# Interface substitutions in an antibody Fv against N(4)-acetylcytidine amidohydrolase

The starting design is an antibody Fv modelled against a largely loop-formed surface of N(4)-acetylcytidine amidohydrolase from Vibrio cholerae serotype O1. All structures and outcomes here are computed predictions, not measurements.

Target sequence: MSISTQITFFEFLTPLVASGQKTITIRDKSESHYVPGTRVEVFTLETQRKVCEIDILAVEPLKFDEINEFHAEQEAIELPKLKALIQEIYPNIDELYVITYQLAK

Starting design: VH: QVQLVQSGAEVKKPGASVKVSCKAFGYTFDNDNLHWVRQAPGQGLEWVGWIHPKANIKNYAQKFQGRVTMTRDTSISTAYMELSRLRSDDTAVYYCARSDQDSRGFVIWGQGTMVTVSS VL: DIQMTQSPSSVSASVGDRVTIACRASESIENYLNWYQQRPGKAPQLLIYAASTLASGVPSRFSGSGSGTDFTLTINSLQPEDFATYYCQQSYDTPWTFGGGTKLEIK

The two are predicted to dock like this:
């Protein structure tokens, strides 16, 4: 069993992660294999440049239709924009996972 | 069981283009980047660029920007590298390689495709 | 671009010897350094990642050390199959550049 130690974000989201404003990420099943209590390095998807480190707090299932203002606040993105981004990345997705994290100290 | 299989050797004239394919077996094209690396005869390894298969996002070494195009067809688990305006110093073996997100290492390599550019 | 300098460019050694290969980065790459082995006519194979972690299936006679700019690959008790060319590679910043290689030849 290998524990995932790295995660990527689109570059435009990485300032929000690094400032601590964005505290969750919503992923499909193929990107949901993180383990609470582990430290993970954050990289940009486009350039694979290191941004920061985060500690994984939880990984929980979420249906697309259940995405609400609470998730948008934690994503630091307005709800309509958040839903549009997810649909662009994961067209016709139903089953998602919320990965909750905090900046590593 | 997991492997990358590349298209066969090519002989091209200067000014032409070449398109090399790389088909994945034993796993689904996913979030791991697929890289292209070349090696001129008797020389070292040179990174050309990568494609992220799911996101369809590319990153090319500046040396190749404007001459290289990386694409993929996820329905047949195949990536492609096209290099245009070929010149003699593009003669090399071209490898595709899958990186692993956590190691950032090239864990699976194709067998290589020899591209020879001569007049 | 981050330049990777390997030394020596070649080395002659005998079965059973200990060999050390150096790799230097032009700027800090933290521990994002990989080592590959390439046998003649074959694709490279990953030996070590994150400077010191052995890839799956790699014999324990291989070891890596270093961080920042200076890195070392060590092969203890050389075997016949270890005569190959070795490359370091940084995975810190694009382009993911390789060192020039070190050819390990039988004496």
């Amino acid at each position: 069993m290998s524990i995932s130690t790295q995660i990527t974000f689109f570059e435009f989201l990485t300032p929000l992660v690094a400032s601590g404003q964005k505290t969750i990420t919503i992923r499909d099943k193929s990107e949901s294999h993180y383990v609470p209590g582990t430290r993970v390095e954050v990289f940009t998807l486009e350039t694979q440049r290191k941004v920061c480190e985060i500690d994984i707090l939880a990984v929980e299932p979420l249906k697309f239709d259940e995405i609400n203002e609470f998730h948008a606040e934690q994503e630091a993105i307005e709800l309509p924009k958040l839903k549009a981004l997810i649909q662009e990345i994961y067209p016709n997705i139903d089953e998602l996972y919320v990965i909750t994290y905090q900046l590593a100290k | 069981q997991v492997q990358l299989v590349q298209s066969g050797a090519e002989v091209k004239k200067p000014g032409a283009s070449v398109k090399v394919s790389c088909k994945a077996f034993g796993y689904t094209f996913d979030n791991d980047n697929l890289h292209w690396v070349r090696q001129a005869p008797g020389q070292g390894l040179e990174w050309v660029g990568w494609i992220h298969p799911k996101a369809n996002i590319k990153n090319y070494a500046q040396k190749f920007q404007g001459r290289v195009t990386m694409t993929r067809d996820t329905s047949i688990s195949t990536a492609y590298m096209e290099l245009s305006r070929l010149r003699s110093d593009d003669t090399a073996v071209y490898y595709c390689a899958r990186s692993d997100q956590d190691s950032r290492g090239f864990v699976i390599w194709g067998q290589g495709t020899m591209v020879t550019v001569s007049s | 671009d981050i330049q990777m300098t390997q030394s020596p460019s070649s080395v002659s050694a005998s079965v059973g010897d200990r060999v050390t290969i150096a790799c230097r980065a032009s700027e800090s790459i933290e521990n994002y350094l990989n080592w590959y082995q390439q046998r003649p006519g074959k694709a490279p194979q990953l030996l070590i990642y994150a400077a010191s972690t052995l890839a799956s299936g790699v014999p324990s006679r291989f070891s890596g050390s270093g961080s920042g700019t200076d890195f070392t690959l060590t092969i203890n008790s050389l075997q016949p199959e270890d005569f190959a060319t070795y490359y370091c590679q940084q995975s810190y910043d694009t382009p993911w550049t390789f060192g020039g290689g070190t050819k390990l030849e039988i004496k």

Binder residues are marked HC (heavy chain) or LC (light chain), and unmarked residues belong to the target. Numbering runs sequentially along each chain and follows no antibody scheme.

HC Trp50, His52, Ile57 and Asn59, together with LC Trp96, lie along the target loop from Leu45 to Gln48. HC Asn31 and HC Lys54 face the polar patch of Asp28, Ser30 and Glu31. In CDR-H3, HC Gln101, Asp102 and Arg104 gather around the target's Gln6. LC Tyr32 rests on Glu41, Phe43 and Lys50, and LC Glu30 forms a salt bridge with Lys50.

## 1. HC N31D/A55L

HC Asn31 hydrogen-bonds to Ser30 and rests against Glu31, while HC Ala55 only grazes Leu45. When it comes to N31D/A55L, predicted binding gets worse, so the starting design remains the working design.

HC Leu55 reaches Phe10 and Leu45, but HC Asp31 keeps only a faint contact with Ser30, and HC Lys54 loses its bond to that serine. A carboxylate beside an acidic patch may cost more than the added packing returns, although the trial does not separate the two.

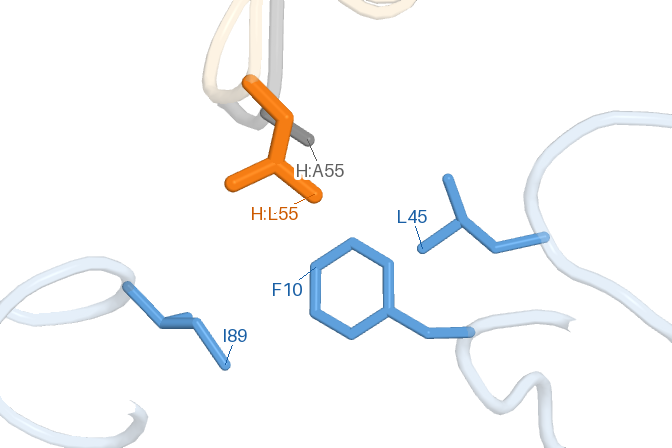
HC A55L is shown with the old side chain in gray, the new one in orange, and target Phe10, Leu45 and Ile89 in blue. Throughout, dashed lines are the polar contacts of just the one model drawn; the text goes by what most predictions agree on, which may be fewer bonds.

## 2. HC Q101K/LC Y92S

HC Gln101 lies against Gln6 and hydrogen-bonds to its backbone and to Tyr34. LC Tyr92 brushes Gln48. With Q101K/Y92S installed, the Fv is predicted to be a roughly equivalent binder, and the pair is not adopted.

HC Lys101 keeps the Gln6 packing and the Tyr34 bond, though not the backbone bond, and LC Ser92 skims Gln48 and Arg49. One long polar side chain probably substitutes adequately for another.

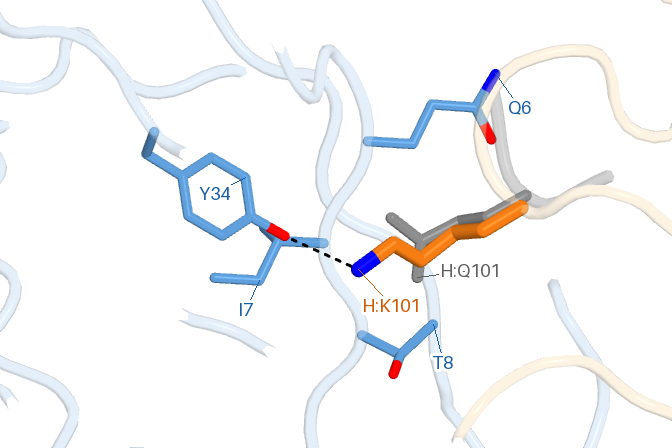
HC Q101K is shown with target Gln6, Ile7, Thr8 and Tyr34.

## 3. HC K54Y/Q101S

HC Lys54 forms a salt bridge with Asp28 and a hydrogen bond with Ser30, and HC Gln101 engages Gln6 and Tyr34. With K54Y/Q101S, the modelled Fv may well bind far less avidly. The working design stands.

No reliable pose emerges, so new contacts cannot be assigned. Removing a charge partner for Asp28 and shortening a side chain that reaches Tyr34 could both contribute.

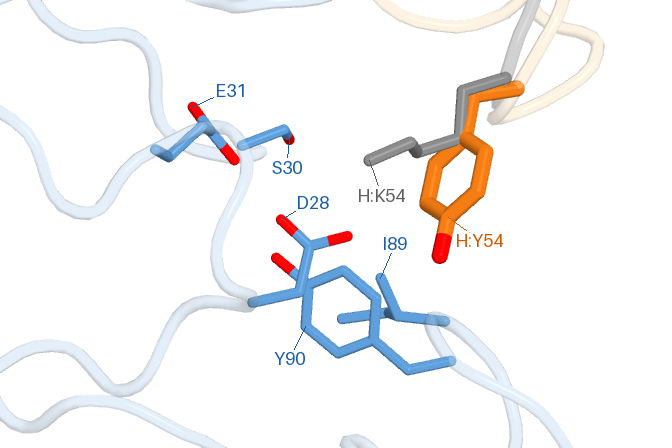
HC K54Y is shown with target Asp28, Ser30, Glu31, Ile89 and Tyr90.

## 4. HC R104P/LC D93I

HC Arg104 lies against Gln6 and Phe43 and hydrogen-bonds to Gln6 and to both the side chain and backbone of Gln48. LC Asp93 has no consistent partner. On this prediction, R104P/D93I would make binding much weaker, and the pair is dropped.

The Fv cannot be placed with confidence. Proline lacks arginine's reach and hydrogen-bond donors and may distort CDR-H3, but a cost from LC Ile93 cannot be excluded.

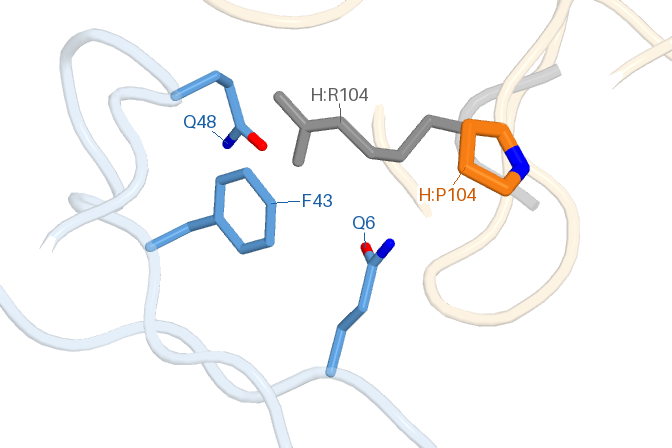
HC R104P is shown with target Gln6, Phe43 and Gln48.

## 5. LC D93E/T94F

LC Asp93 makes no lasting contact, and LC Thr94 just reaches Thr47. The predicted effect of D93E/T94F on binding is slightly positive, and this variant becomes the working design.

LC Glu93 forms a salt bridge with Arg49. LC Phe94 covers Glu46, Thr47 and Gln48 and makes a backbone-to-backbone hydrogen bond with Thr47. HC Trp50 moves its contacts from Thr47 and Gln48 to Leu45 and Glu46. The larger side chains appear to extend coverage of this loop, though neither can be credited alone.

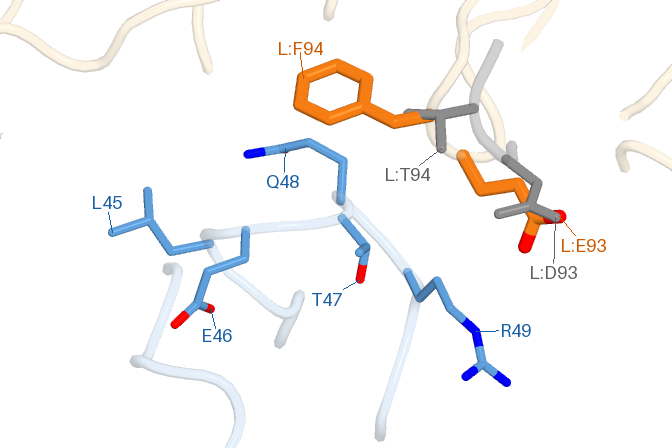
LC D93E/T94F is shown along target residues Leu45 to Arg49.

## 6. HC R104N/LC E93D

HC Arg104 spans Gln6, Phe43 and Gln48, and LC Glu93 pairs with Arg49. In the model, the R104N/E93D variant looks like a far worse binder than the working design and is set aside.

LC Asp93 retains the salt bridge, whereas HC Asn104 bonds only to Gln6. HC Lys54 also loses contacts with Ser30 and Glu31. The likelier cause is that asparagine is too short to reach Phe43 and Gln48.

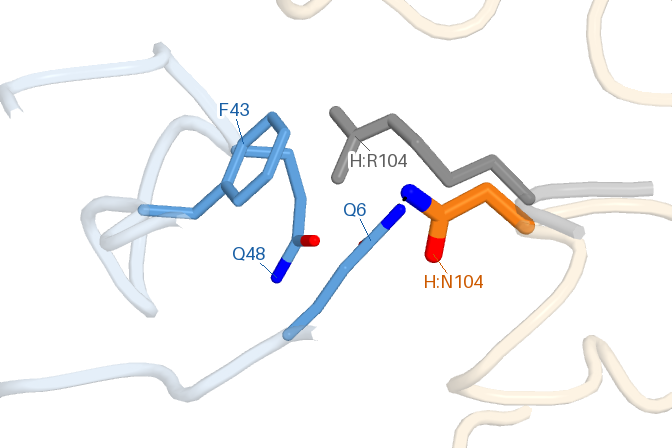
HC R104N is shown with target Gln6, Phe43 and Gln48.

## 7. HC W50I/R104S

HC Trp50 sits against Leu45 and Glu46, and HC Arg104 links Gln6, Phe43 and Gln48. When it comes to W50I/R104S, computed binding gets much worse, and the working design is unchanged.

The pose is too uncertain to give contacts. Shrinking two large side chains plausibly removes support from both ends of the Leu45 to Gln48 stretch.

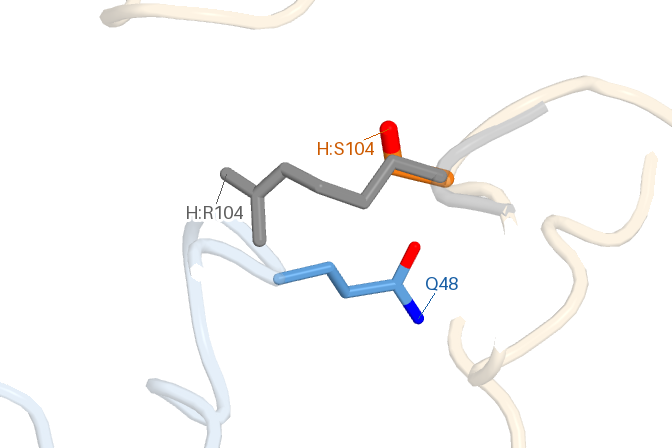
HC R104S is shown with target Gln48, with the previous binder overlaid on the variant's pose.

## 8. HC K54F/LC Y32W

HC Lys54 now forms salt bridges with Asp28 and Glu31, bonds to Ser30 and leans on Tyr90. LC Tyr32 hydrogen-bonds to Glu41 and lies against Phe43 and Lys50. With K54F/Y32W installed, the Fv is expected to prove a markedly inferior binder, and neither substitution is kept.

The model settles on no dependable pose. Phenylalanine cannot pair with the acidic patch, and tryptophan lacks tyrosine's hydroxyl for Glu41, so either change could be responsible.

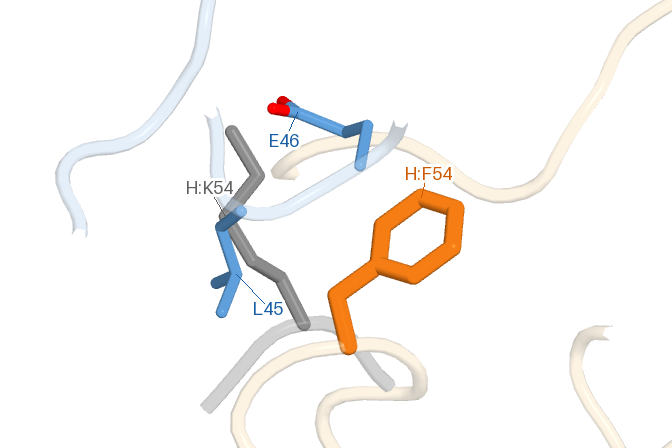
HC K54F is shown with target Leu45 and Glu46, with the previous binder overlaid on the variant's pose.

## 9. LC F94S/W96S

LC Phe94 covers Glu46 to Gln48, while LC Trp96 now only grazes Gln48. With F94S/W96S, the prediction is that the Fv may well bind far less avidly. The working design is retained.

LC Ser94 keeps the backbone bond and packing with Thr47 but reaches neither Glu46 nor Gln48, and LC Ser96 has no stable contact. The backbone bond apparently cannot compensate for removing two aromatic rings, which may also help shape CDR-L3.

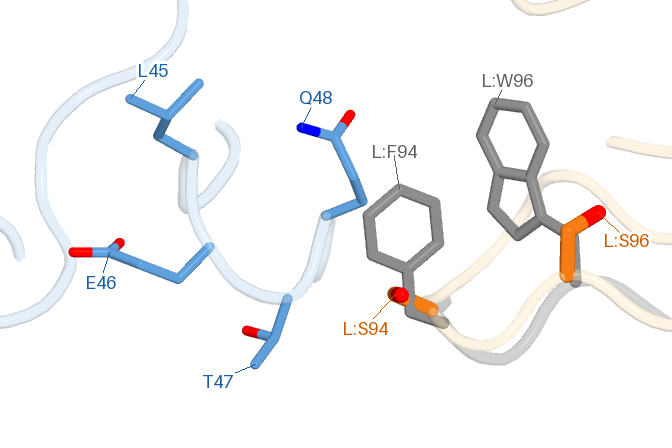
LC F94S/W96S is shown along target residues Leu45 to Gln48.

## 10. HC R104K/LC F94T

HC Arg104 contacts Gln6, Phe43 and Gln48, including the Gln48 backbone, and LC Phe94 lies along Glu46 to Gln48. On this prediction, R104K/F94T would make binding weaker, so it is not carried forward.

HC Lys104 still bonds to both glutamines and meets Phe43, but loses the Gln48 backbone bond and the Gln6 packing. LC Thr94 scarcely reaches Thr47. Lysine seems a partial mimic of arginine, and the missing phenyl ring may account for some of the decline.

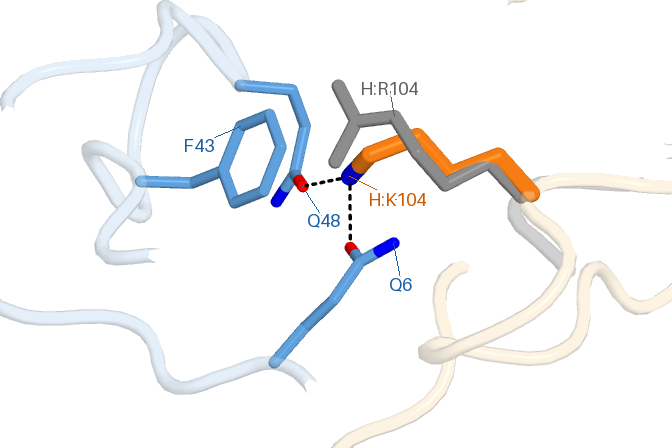
HC R104K is shown with target Gln6, Phe43 and Gln48.

## 11. HC P53I/A55L

HC Pro53 has no regular contact with the target, and HC Ala55 rests against Phe10. The computed effect of P53I/A55L on binding is positive, and both substitutions enter the working design.

HC Leu55 bridges Phe10 and Ile89, while HC Ile53 finds no steady partner. Hydrophobic burial plausibly outweighs the contacts HC Lys54 loses with Ser30 and Glu31. Because A55L also appears in the unfavorable trial 1, its context matters, and replacing the proline may let CDR-H2 adjust around the leucine.

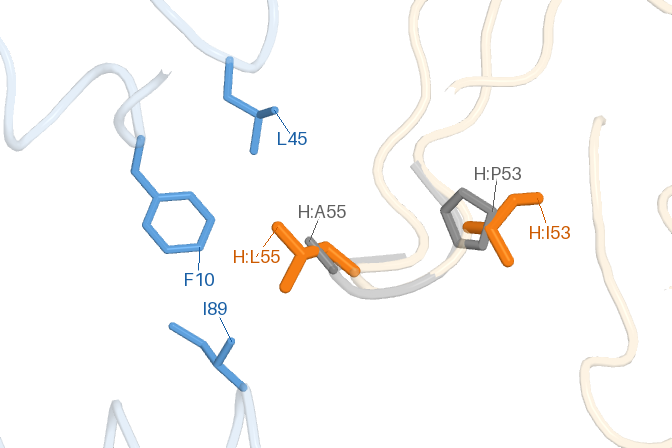
HC P53I/A55L is shown with target Phe10, Leu45 and Ile89.

## 12. HC N31D/Q101R

HC Asn31 hydrogen-bonds to Ser30, and HC Gln101 lies against Gln6 and bonds to its backbone. The N31D/Q101R variant looks, by prediction, like a much worse binder than the working design and is discarded.

The pose shifts. HC Arg101 bonds to Gln6 and presses against Phe43 and Gln48, HC Asp31 disengages, and HC Leu55 leaves Phe10 and Ile89. The second arginine may compete for the site of HC Arg104, and the acidic patch may again disfavor aspartate.

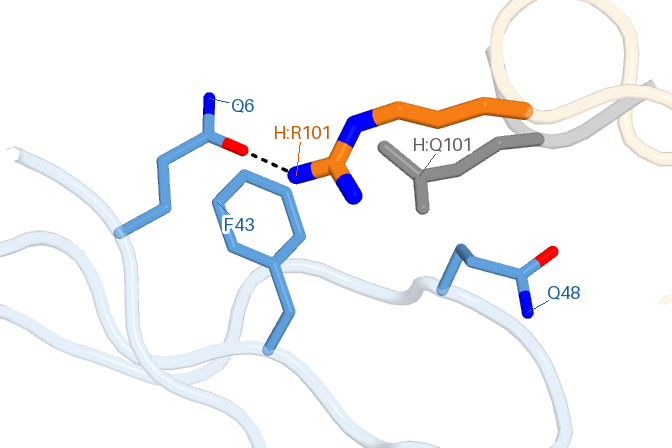
HC Q101R is shown with target Gln6, Phe43 and Gln48, with the previous binder overlaid on the variant's pose.

## 13. HC Q101Y/R104Y

HC Gln101 and HC Arg104 both engage Gln6, and the arginine also holds Phe43 and Gln48. When it comes to Q101Y/R104Y, predicted binding gets far worse, leaving the working design in place.

HC Tyr104 reaches the same residues as arginine but lacks the Gln48 backbone bond. HC Tyr101 only skims Gln6 and Thr8, and HC Asp102 loses hydrogen bonds to Thr5 and the Gln6 backbone. Two rigid rings may strain CDR-H3, though the contacts alone do not explain so large a drop.

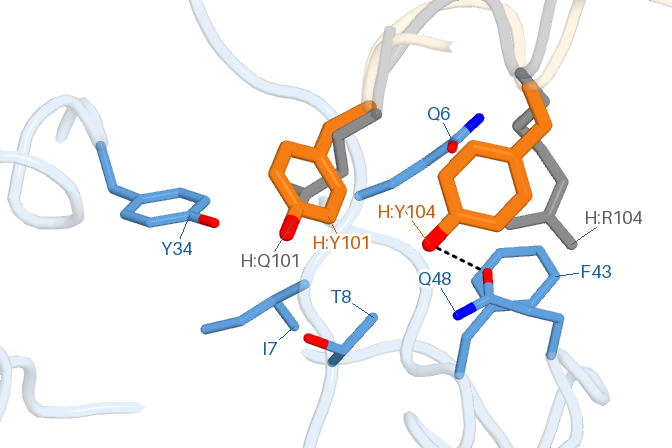
HC Q101Y/R104Y is shown with target Gln6, Thr8, Tyr34, Phe43 and Gln48.

## 14. HC K54Y/LC F94T

At this stage HC Lys54 leans on Tyr90, and LC Phe94 covers Glu46 to Gln48. With K54Y/F94T installed, the Fv is predicted to be a greatly inferior binder, and the pair is rejected.

HC Tyr54 lies against Ile89 and bonds to its backbone, while HC Leu55 loses that residue. LC Thr94 holds Thr47 and Gln48 but not Glu46, and the salt bridge from LC Glu93 to Arg49 disappears. Each substitution may therefore disturb a useful neighbor despite making contacts of its own.

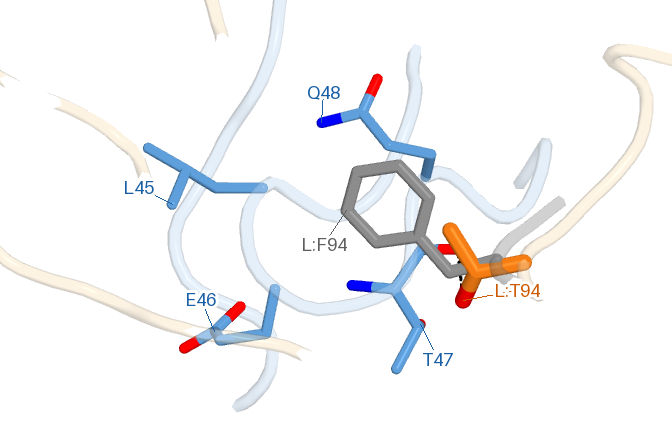
LC F94T is shown along target residues Leu45 to Gln48.

## 15. HC D102Y/LC W96N

HC Asp102 sits against Ser4 and hydrogen-bonds to Thr5 and Gln6. LC Trp96 has only a glancing contact with Gln48. With D102Y/W96N, the modelled Fv may well bind slightly more avidly, and it becomes the working design.

HC Tyr102 keeps the Ser4 packing and the bond from its own backbone to Gln6, and LC Asn96 remains marginal. The aspartate's other bonds vanish, as do those from HC Gln101 and HC Arg104 to Gln6. In exchange, HC Lys54 bonds to the Ile89 backbone, HC Ile57 meets Glu46, and HC Arg104 settles against Gln48. A subtle reseating may be responsible, but the contacts give no clear explanation.

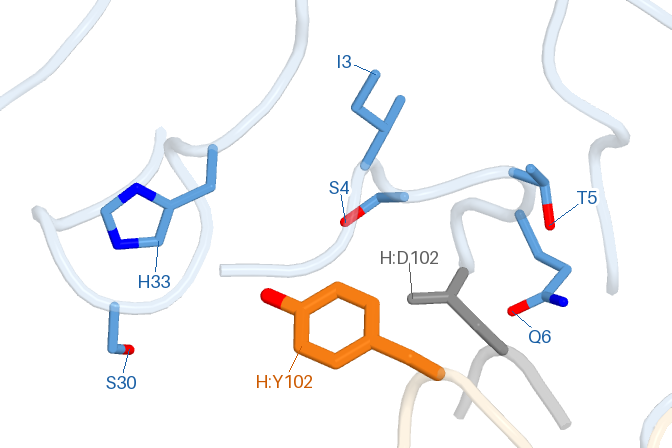
HC D102Y is shown with target Ile3, Ser4, Thr5, Gln6, Ser30 and His33.

## The final design and what the target favors

The best design carries HC P53I/A55L/D102Y and LC D93E/T94F/W96N. It has a confidently modelled interface and is predicted to bind far better than the starting design.

Final design: VH: QVQLVQSGAEVKKPGASVKVSCKAFGYTFDNDNLHWVRQAPGQGLEWVGWIHIKLNIKNYAQKFQGRVTMTRDTSISTAYMELSRLRSDDTAVYYCARSDQYSRGFVIWGQGTMVTVSS VL: DIQMTQSPSSVSASVGDRVTIACRASESIENYLNWYQQRPGKAPQLLIYAASTLASGVPSRFSGSGSGTDFTLTINSLQPEDFATYYCQQSYEFPNTFGGGTKLEIK

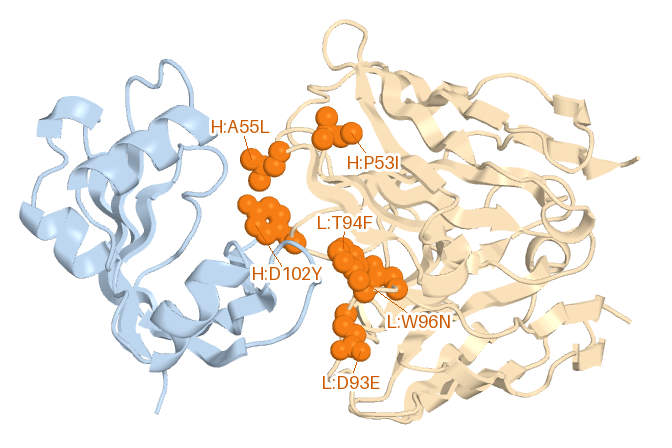
The final complex is shown with the target in pale blue, the binder in pale orange, and side chains that differ from the start as orange spheres.

The predictions favor broad coverage of the target loop from Leu45 to Lys50. Aromatic HC Trp50 and LC Phe94 supply the packing, HC Asn59 bonds to the Glu46 backbone, and acidic LC Glu93 and LC Glu30 pair with Arg49 and Lys50, respectively. Nearby, the long HC Arg104 spans Phe43 and Gln48, and LC Tyr32 offers a ring to Phe43 and a hydrogen bond to Glu41. Aliphatic HC Leu55 and HC Ile57 suit Phe10, and positively charged HC Lys54 suits Asp28. HC position 102 and LC position 96 accept tyrosine and asparagine when changed together.

The predictions disfavor variants that replace HC Arg104, put an aromatic ring at HC position 54, place aspartate at HC position 31, shrink LC Phe94, or put arginine or tyrosine at HC position 101. Since every trial pairs two substitutions, these preferences are inferences. Overall, the modelled target favors added hydrophobic packing around a preserved set of long, charged side chains.